# A nanobody against a helix and loop of a mycobacterial EthD protein

An isoleucine, in a loop just beyond a helix, sat near the middle of this site on an EthD domain-containing protein from Mycobacterium. The structures and changes in binding described here were all computed, and none was measured.

Target sequence: MPHAIMLAFTQPTSPESEEAFNDWYSNKHIRDLVTIPGVIAATRYEIAHDVETLPGVGGPEQKYLAIYEIEGETDADLESFAETLRNALTDGTADISVHLDMTRLGASLCLPLTERLERAATTETSPA

Starting nanobody: QVQLQESGGGLVQAGGSLRLSCTASGRNVSVYTIGWFRQAPGKDREFVAAISMLQGLTDNAGSVKGRFTISRDNAKNTVYLQMNSLKPEDTAVYYCAAVLLIIGTSPEDYDYWGQGTQVTVSS

Predicted starting complex, target first:
């Protein structure tokens, strides 16, 4: 089974703070978060709002997404991770920038439902 | 963990003013939102106002908008509720509460609670 994940949907408080927000998030925040017990890996994404996925299908309103791969197989494991995360924020192991728009912050913890399905490789006979 | 202590309650005549204080103690208080709730006898706790310690963003209940002002002093880890034009219906025990990051308007959103301070508005 793939790892559980945490999704963090975020944006800066204003266009003027966006550069500082991204610098803090990419160069400090995400690095601090991967040091937290239970975090395996992390990647940040810019949400491509100018690219239409399907006609009439909307997405999240935030500009950015961070995906954290985390340890855990059950809701109880995710609850334990959430407590660990809260402790890291309150004890200063990780910080929150004044440039993060806290009114538009979204976060979710997710368990995998399937194995990772890969596109089947093209079968070919290699010359010996 | 954060601990909260309210002060400034008392008896005041209708039309008068009071200022409540909520002093937070603990590590990294700046990551909390601190809010005020009130509970009149026989009623559920009701949202009054909240402020983000980090950014100073505020939200006020409609019933107190224009009369109550929430503010913060990060150097003192203290939140203030300035209550003006008080009415007998504002009589309640006022509680401060804290939660990590979010601005919530329901008591269930908040994890840490003070002991409360009584405000009584006489007619």
């Amino acid at each position: 089974m793939p790892h559980a994940i945490m999704l963090a949907f975020t944006q800066p408080t204003s266009p003027e703070s966006e550069e500082a927000f991204n610098d803090w998030y990419s160069n400090k925040h995400i690095r601090d978060l991967v040091t937290i017990p239970g975090v395996i890996a992390a990647t940040r994404y810019e949400i491509a709002h100018d690219v239409e996925t399907l006609p009439g299908v909307g997405g999240p309103e935030q500009k950015y997404l961070a995906i954290y791969e985390i340890e855990g197989e059950t809701d109880a494991d995710l609850e334990s991770f959430a407590e660990t995360l809260r402790n890291a924020l309150t004890d200063g192991t990780a910080d929150i920038s004044v440039h993060l728009d806290m009114t538009r912050l979204g976060a979710s913890l997710c368990l995998p439902l399937t194995e990772r399905l890969e596109r089947a490789a093209t079968t070919e006979t290699s010359p010996a | 963990q954060v601990q909260l202590q309210e002060s400034g309650g008392g008896l005041v005549q209708a039309g008068g003013s009071l200022r409540l204080s909520c002093t937070a103690s603990g590590r990294n208080v700046s990551v909390y939102t601190i809010g005020w709730f009130r509970q009149a006898p026989g009623k559920d706790r009701e949202f009054v106002a909240a402020i983000s310690m980090l950014q100073g963003l505020t939200d006020n209940a409609g019933s107190v908008k224009g009369r109550f002002t929430i503010s913060r002093d990060n150097a003192k880890n203290t939140v203030y509720l300035q209550m003006n034009s008080l009415k007998p219906e504002d009589t309640a025990v006022y509680y401060c509460a804290a939660v990590l990051l979010i601005i919530g308007t329901s008591p269930e959103d908040y994890d840490y609670w003070g002991q409360g301070t009584q405000v009584t508005v006489s007619s």

Numbering is sequential along each chain and follows no antibody scheme. Initially, CDR1 lay against the helix end at target Leu89, Thr90 and Asp91, CDR2 met the loop from target Ile96 to Met102, and CDR3 touched both helix and loop. Each candidate carried nanobody mutations made on the incumbent, the best design so far.

## Val31→Asn

Modelled binding moved downward after Val31→Asn. The CDR1 valine had rested against target Thr90, and the mutant could not be placed reliably. The position may prefer a nonpolar side chain.

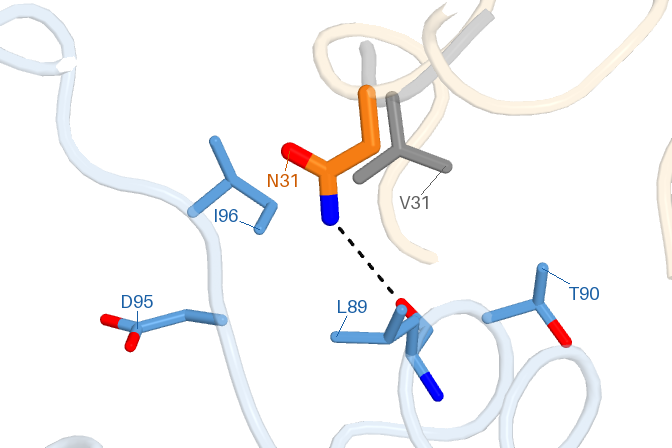
Val31→Asn, with the old side chain gray, the new one orange, and target Leu89, Thr90, Asp95 and Ile96 blue. Throughout, dashed lines are the polar contacts of just the one model drawn; the text follows the consensus of the predictions, so the two can differ.

## Tyr112→Glu

The predicted affinity of Tyr112→Glu stayed about level with the incumbent, which was retained. Neither side chain at this CDR3 position made lasting contact with the target.

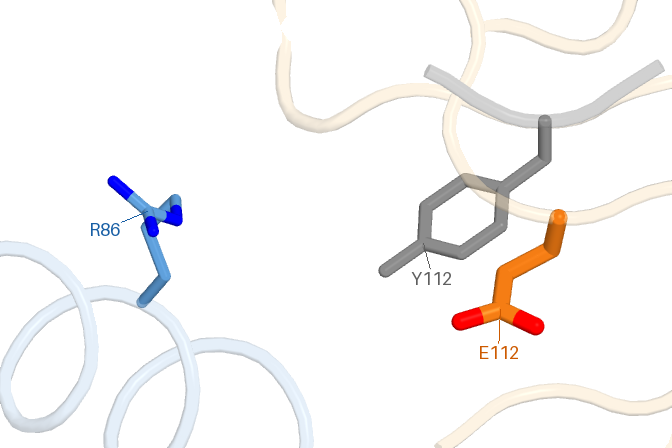
Tyr112→Glu with target Arg86.

## Ser30→Arg and Tyr32→Phe

With Ser30→Arg and Tyr32→Phe, the computed hold was firmer, and both were carried forward. Where serine had no steady partner, arginine formed a salt bridge with target Asp95 and a hydrogen bond to the backbone of target Ile96. Its length and charge plausibly suited this acidic spot. Phenylalanine lay against target Thr90, as tyrosine had.

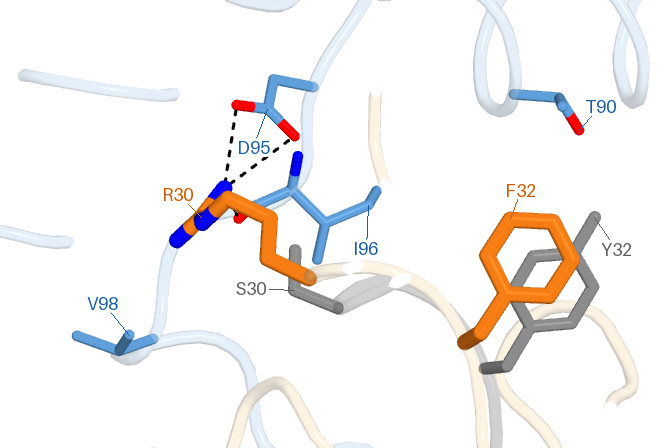
Ser30→Arg and Tyr32→Phe with target Thr90, Asp95 and Ile96.

## Arg27→Lys, Ile102→Lys and Gly104→Arg

After Arg27→Lys, Ile102→Lys and Gly104→Arg, predicted binding rose, making this candidate the incumbent. Lys27 kept the contact with target Asp91, and position 104 remained unengaged. Unlike isoleucine, Lys102 reached target Met102, touching it and hydrogen-bonding to its backbone, while binder Leu54 picked up target Ser97. Lys102 offered the likeliest explanation, but was not tested alone.

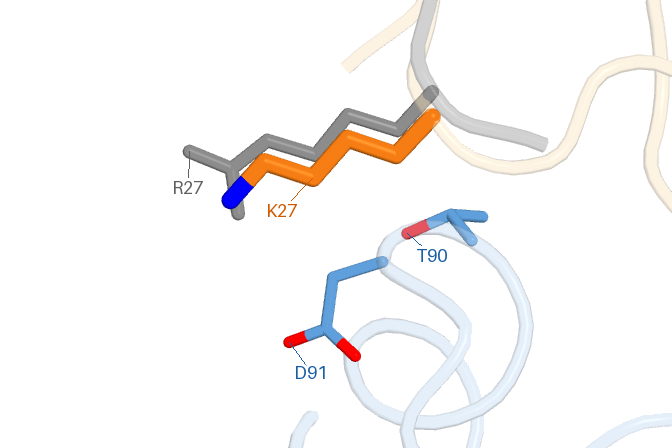
Arg27→Lys with target Thr90 and Asp91.

## Phe32→Asn

The expected affinity of Phe32→Asn sank far below the incumbent's. The ring had covered target Thr90, and no dependable pose emerged without it. A small polar amide probably could not replace that surface.

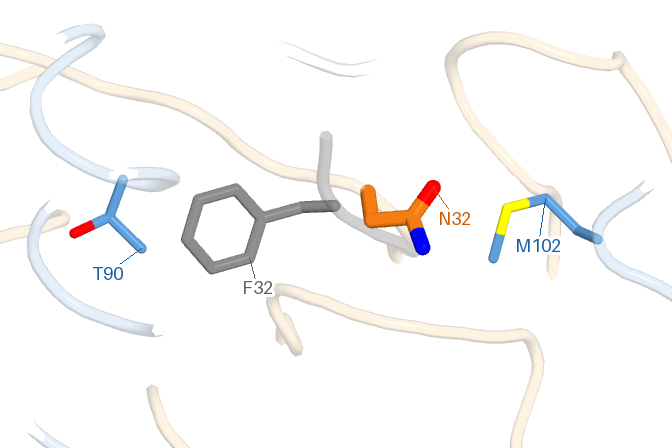
Phe32→Asn laid onto the earlier pose, with target Thr90 and Met102.

## Arg30→Tyr and Phe32→Leu

Arg30→Tyr with Phe32→Leu loosened the modelled hold. Tyrosine kept the hydrogen bond to the backbone of target Ile96 but lost the salt bridge to target Asp95, and leucine only grazed target Thr90. Binder Asn28 also traded its bond to target Asp95 for one to the backbone of target Ala94.

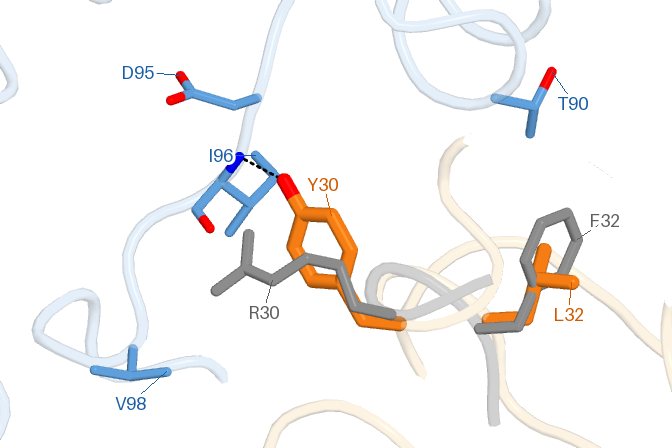
Arg30→Tyr and Phe32→Leu with target Thr90, Asp95 and Ile96.

## Arg30→His, Phe32→Tyr and Leu54→Phe

In the model, binding declined after Arg30→His, Phe32→Tyr and Leu54→Phe. The nanobody shifted, with histidine meeting target Ile96 and Val98 but forming no salt bridge, and tyrosine scarcely reaching target Thr90. Phe54 lay against target Met102, having left leucine's patch on target Ile96, Ser97 and Val98. Any of these changes could have contributed.

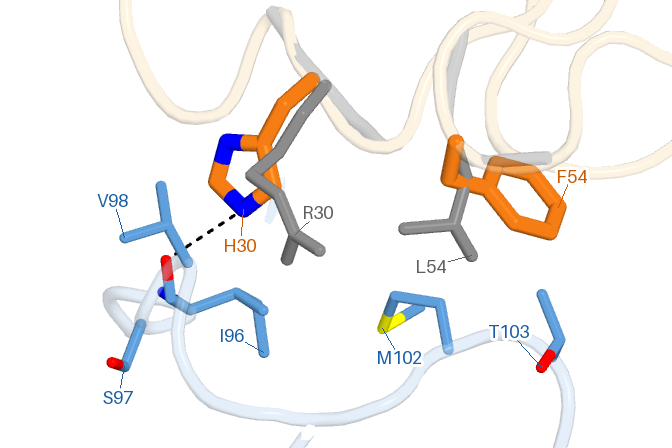
Arg30→His and Leu54→Phe, the old binder laid onto the new pose, with target Ile96, Val98 and Met102.

## Leu54→Phe and Gln55→Leu

With Leu54→Phe and Gln55→Leu, predicted affinity fell far below the incumbent's, and the binding mode became uncertain. Glutamine had hydrogen-bonded to the backbone of target Val98 and Leu100, which a leucine side chain cannot do. The bulkier ring next door may have compounded the loss.

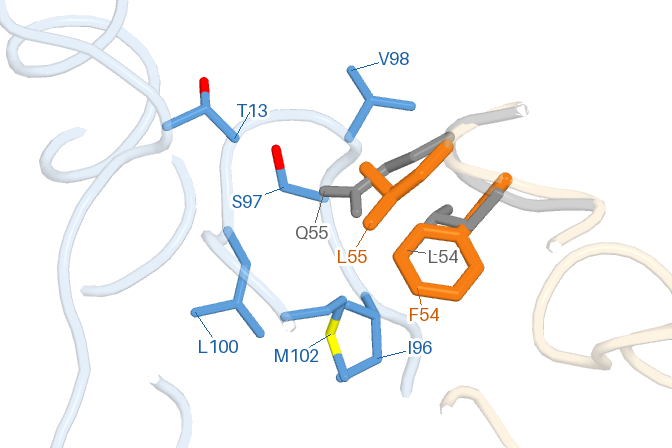
Leu54→Phe and Gln55→Leu laid onto the earlier pose, with target Ile96, Val98, Leu100 and Met102.

## Val31→Asn and Lys102→Arg

The computed grip was looser with Val31→Asn and Lys102→Arg. Arginine reproduced lysine's contacts with target Met102. Valine, by now resting on target Ile96, gave way to an asparagine bonded to the backbone of target Leu89, and binder Asn28 lost its bond to target Asp95. The new polar contact apparently did not repay these losses.

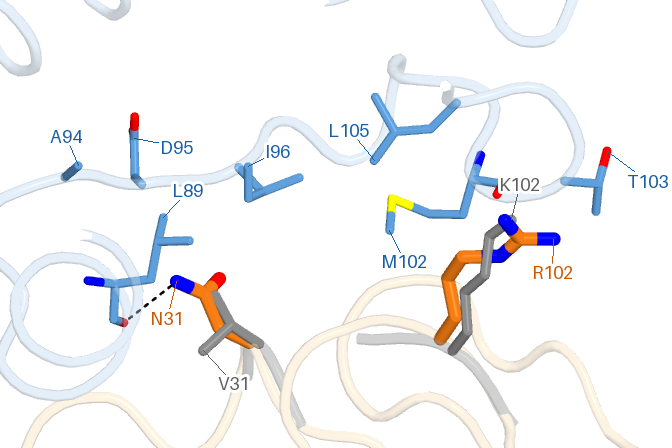
Val31→Asn and Lys102→Arg with target Leu89, Ile96 and Met102.

## Lys27→Arg and Gln55→Asn

Predicted binding went down after Lys27→Arg and Gln55→Asn. Arginine added a hydrogen bond to the backbone of target Asp91, but asparagine lost both of glutamine's backbone bonds and merely brushed target Met102. One methylene shorter, it probably lacked the reach. Binder Asn28 also lost hydrogen bonds.

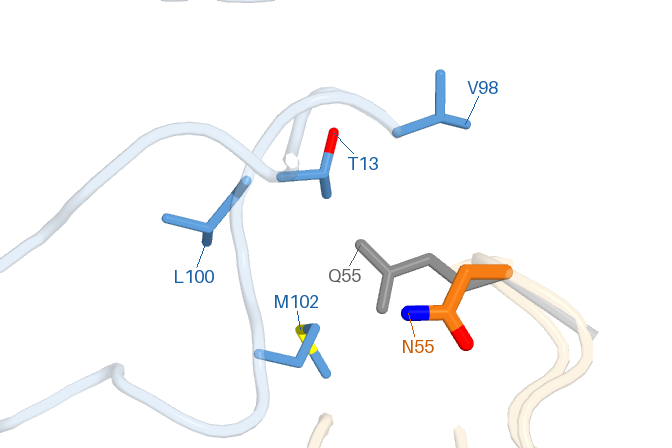
Gln55→Asn with target Val98, Leu100 and Met102.

## Leu100→Tyr and Asp111→Glu

The modelled affinity of Leu100→Tyr with Asp111→Glu dropped below the incumbent's. Tyrosine kept leucine's contacts with target Arg86 and Leu89 and added target Thr90, while glutamate formed a salt bridge with target Arg86. However, binder Asn28 lost its contacts with target Thr90, Gly92 and Asp95, so the gains in CDR3 may have come at CDR1's expense.

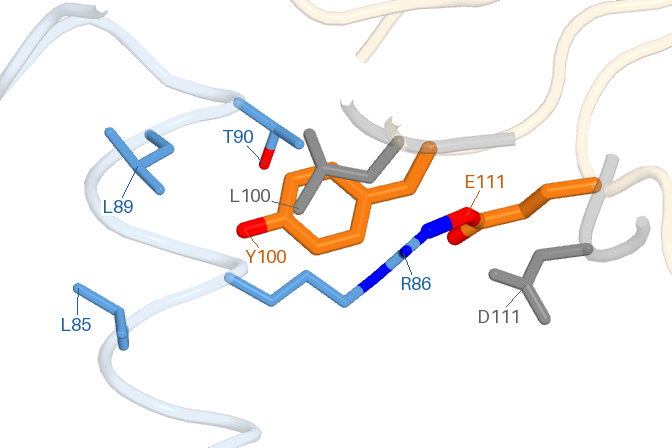
Leu100→Tyr and Asp111→Glu with target Arg86, Leu89 and Thr90.

## Asn28→Thr, Arg30→Lys and Val31→Gly

Asn28→Thr, Arg30→Lys and Val31→Gly left the predicted hold much looser, with no trustworthy pose. Asparagine had tied helix to loop through hydrogen bonds with target Leu89, Thr90 and Asp95. Lysine preserved the charge at position 30, but threonine probably could not span that network, and glycine removed the side chain resting on target Ile96.

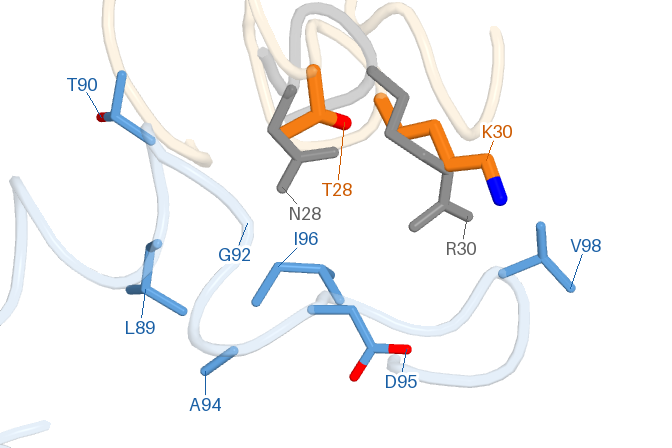
Asn28→Thr and Arg30→Lys with target Leu89, Thr90, Asp95 and Ile96.

## Asn28→Thr, Gln55→Phe and Leu100→Thr

Computed binding fell steeply after Asn28→Thr, Gln55→Phe and Leu100→Thr. The candidate gave up two hydrogen-bonding amides and the leucine lying against target Arg86 and Leu89. With all three CDRs altered and no settled pose, the damage could not be apportioned.

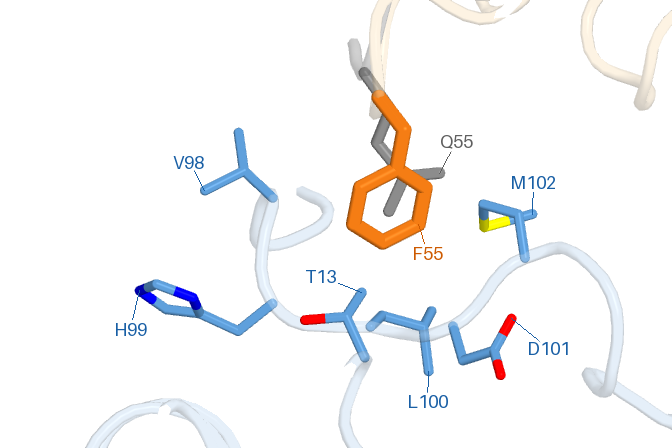
Gln55→Phe laid onto the earlier pose, with target Val98, Leu100 and Met102.

## Lys27→Arg and Phe32→Tyr

With Lys27→Arg and Phe32→Tyr, expected affinity sank below the incumbent's. The new side chains still met target Asp91 and Thr90, respectively. The differences lay elsewhere: binder Val31 moved from target Ile96 to Thr90, and binder Leu54 lost target Ser97.

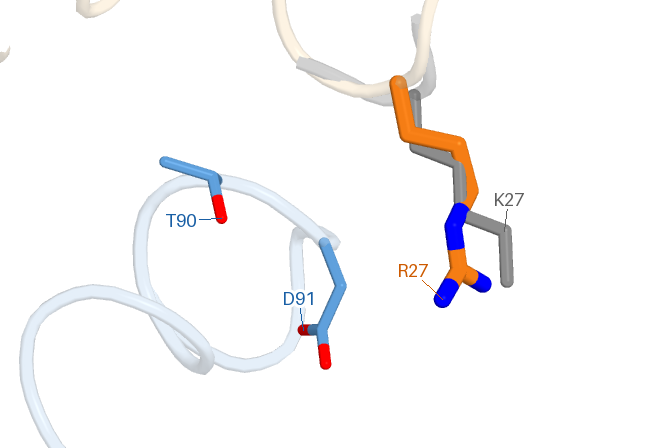
Lys27→Arg with target Thr90 and Asp91.

## Phe32→Tyr

Phe32→Tyr alone gave a looser modelled hold. The ring stayed on target Thr90, yet binder Val31 again left target Ile96 for Thr90. The added hydroxyl seemed to alter how CDR1 sat, suggesting that its removal had contributed to the earlier gain alongside Ser30→Arg.

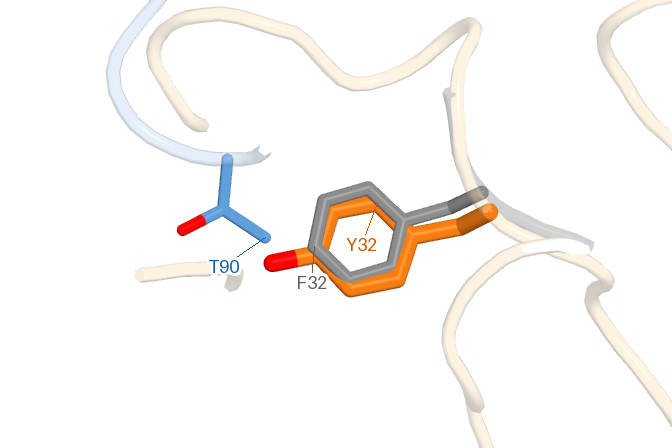
Phe32→Tyr with target Thr90.

## Lys27→Asp and Phe32→Pro

Predicted binding dropped sharply after Lys27→Asp and Phe32→Pro, and the complex could not be modelled with confidence. Aspartate may have been repelled by target Asp91, while proline removed the aromatic ring from target Thr90 and may have distorted CDR1.

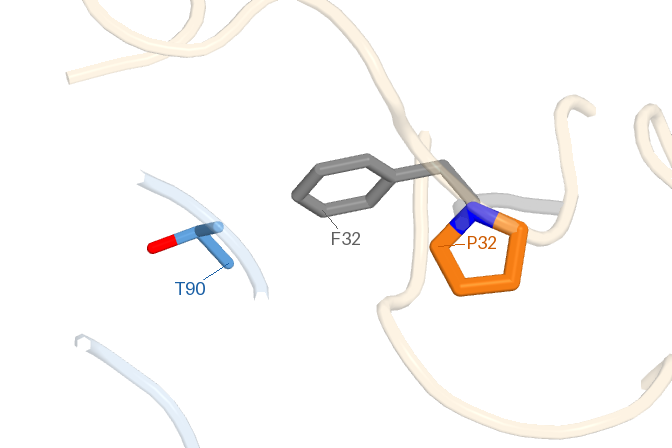
Phe32→Pro laid onto the earlier pose, with target Thr90.

## Asn28→Ile, Leu100→Asp and Asp111→Asn

With Asn28→Ile, Leu100→Asp and Asp111→Asn, computed affinity ended far below the incumbent's. No reliable pose remained, but isoleucine could not supply asparagine's side-chain hydrogen bonds, and aspartate was presumably a poor neighbour for target Leu89. Binder Asp111 had no steady contact to lose.

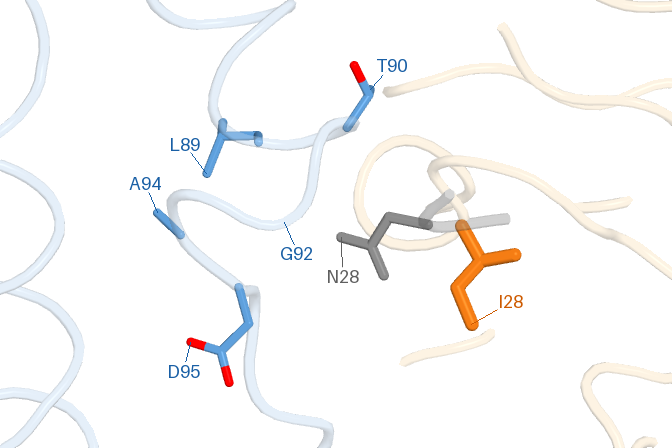
Asn28→Ile with target Leu89, Thr90, Gly92 and Asp95.

## Asp109→Tyr

Asp109→Tyr made the predicted hold firmer and was kept. Neither residue at this CDR3 position touched the target consistently, so the contacts did not explain the gain.

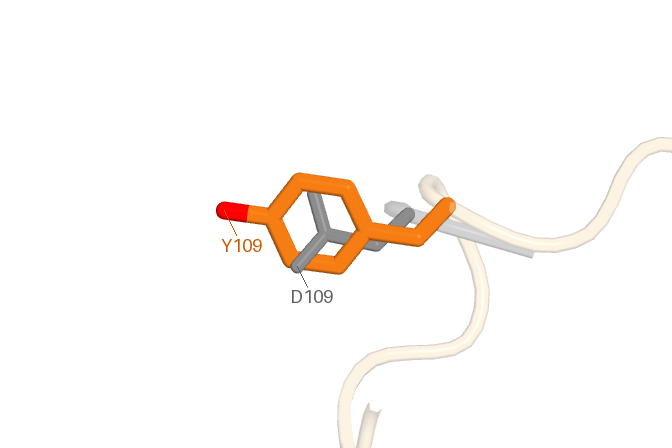
Asp109→Tyr, with no target residue close enough to be drawn.

## The final design

That last candidate was the best overall, carrying Arg27→Lys, Ser30→Arg, Tyr32→Phe, Ile102→Lys, Gly104→Arg and Asp109→Tyr. It was predicted to bind far better than the starting nanobody, with moderate confidence in its interface.

Final nanobody: QVQLQESGGGLVQAGGSLRLSCTASGKNVRVFTIGWFRQAPGKDREFVAAISMLQGLTDNAGSVKGRFTISRDNAKNTVYLQMNSLKPEDTAVYYCAAVLLKIRTSPEYYDYWGQGTQVTVSS

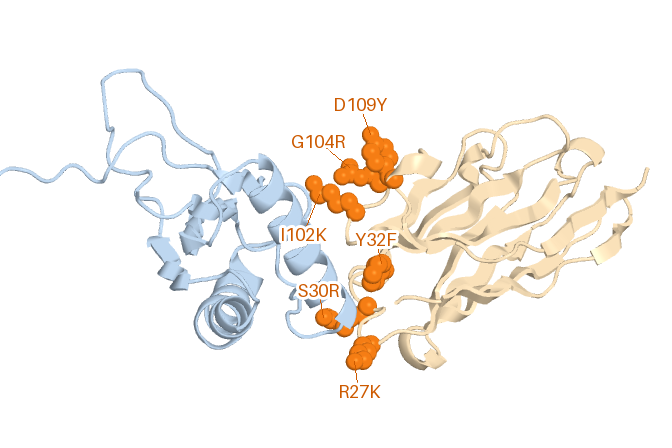
The final complex, with the target pale blue, the binder pale orange and side chains that differ from the start as orange spheres.

## What the target wants from a binder

The predictions favored hydrogen bonds to the target's backbone, flanked by nonpolar contacts. In CDR1, that meant Asn28 bridging helix and loop, Arg30 pairing with target Asp95, Val31 against target Ile96, and Phe32 on target Thr90. In CDR2, Leu54 covered target Ile96 and Val98, while Gln55 had the length to reach the loop's backbone. In CDR3, binder Leu100 and Leu101 supplied nonpolar surface, and Lys102 reached target Met102. Tyr109 was favored for reasons unseen.

The predictions disfavored asparagine at binder position 31 and either asparagine or tyrosine at 32. Candidates replacing binder Asn28, Arg30, Leu54, Gln55 or Leu100 also fared worse, though always with several mutations at once. Added contacts, even a salt bridge, brought no predicted benefit when the network around Asn28 was disrupted.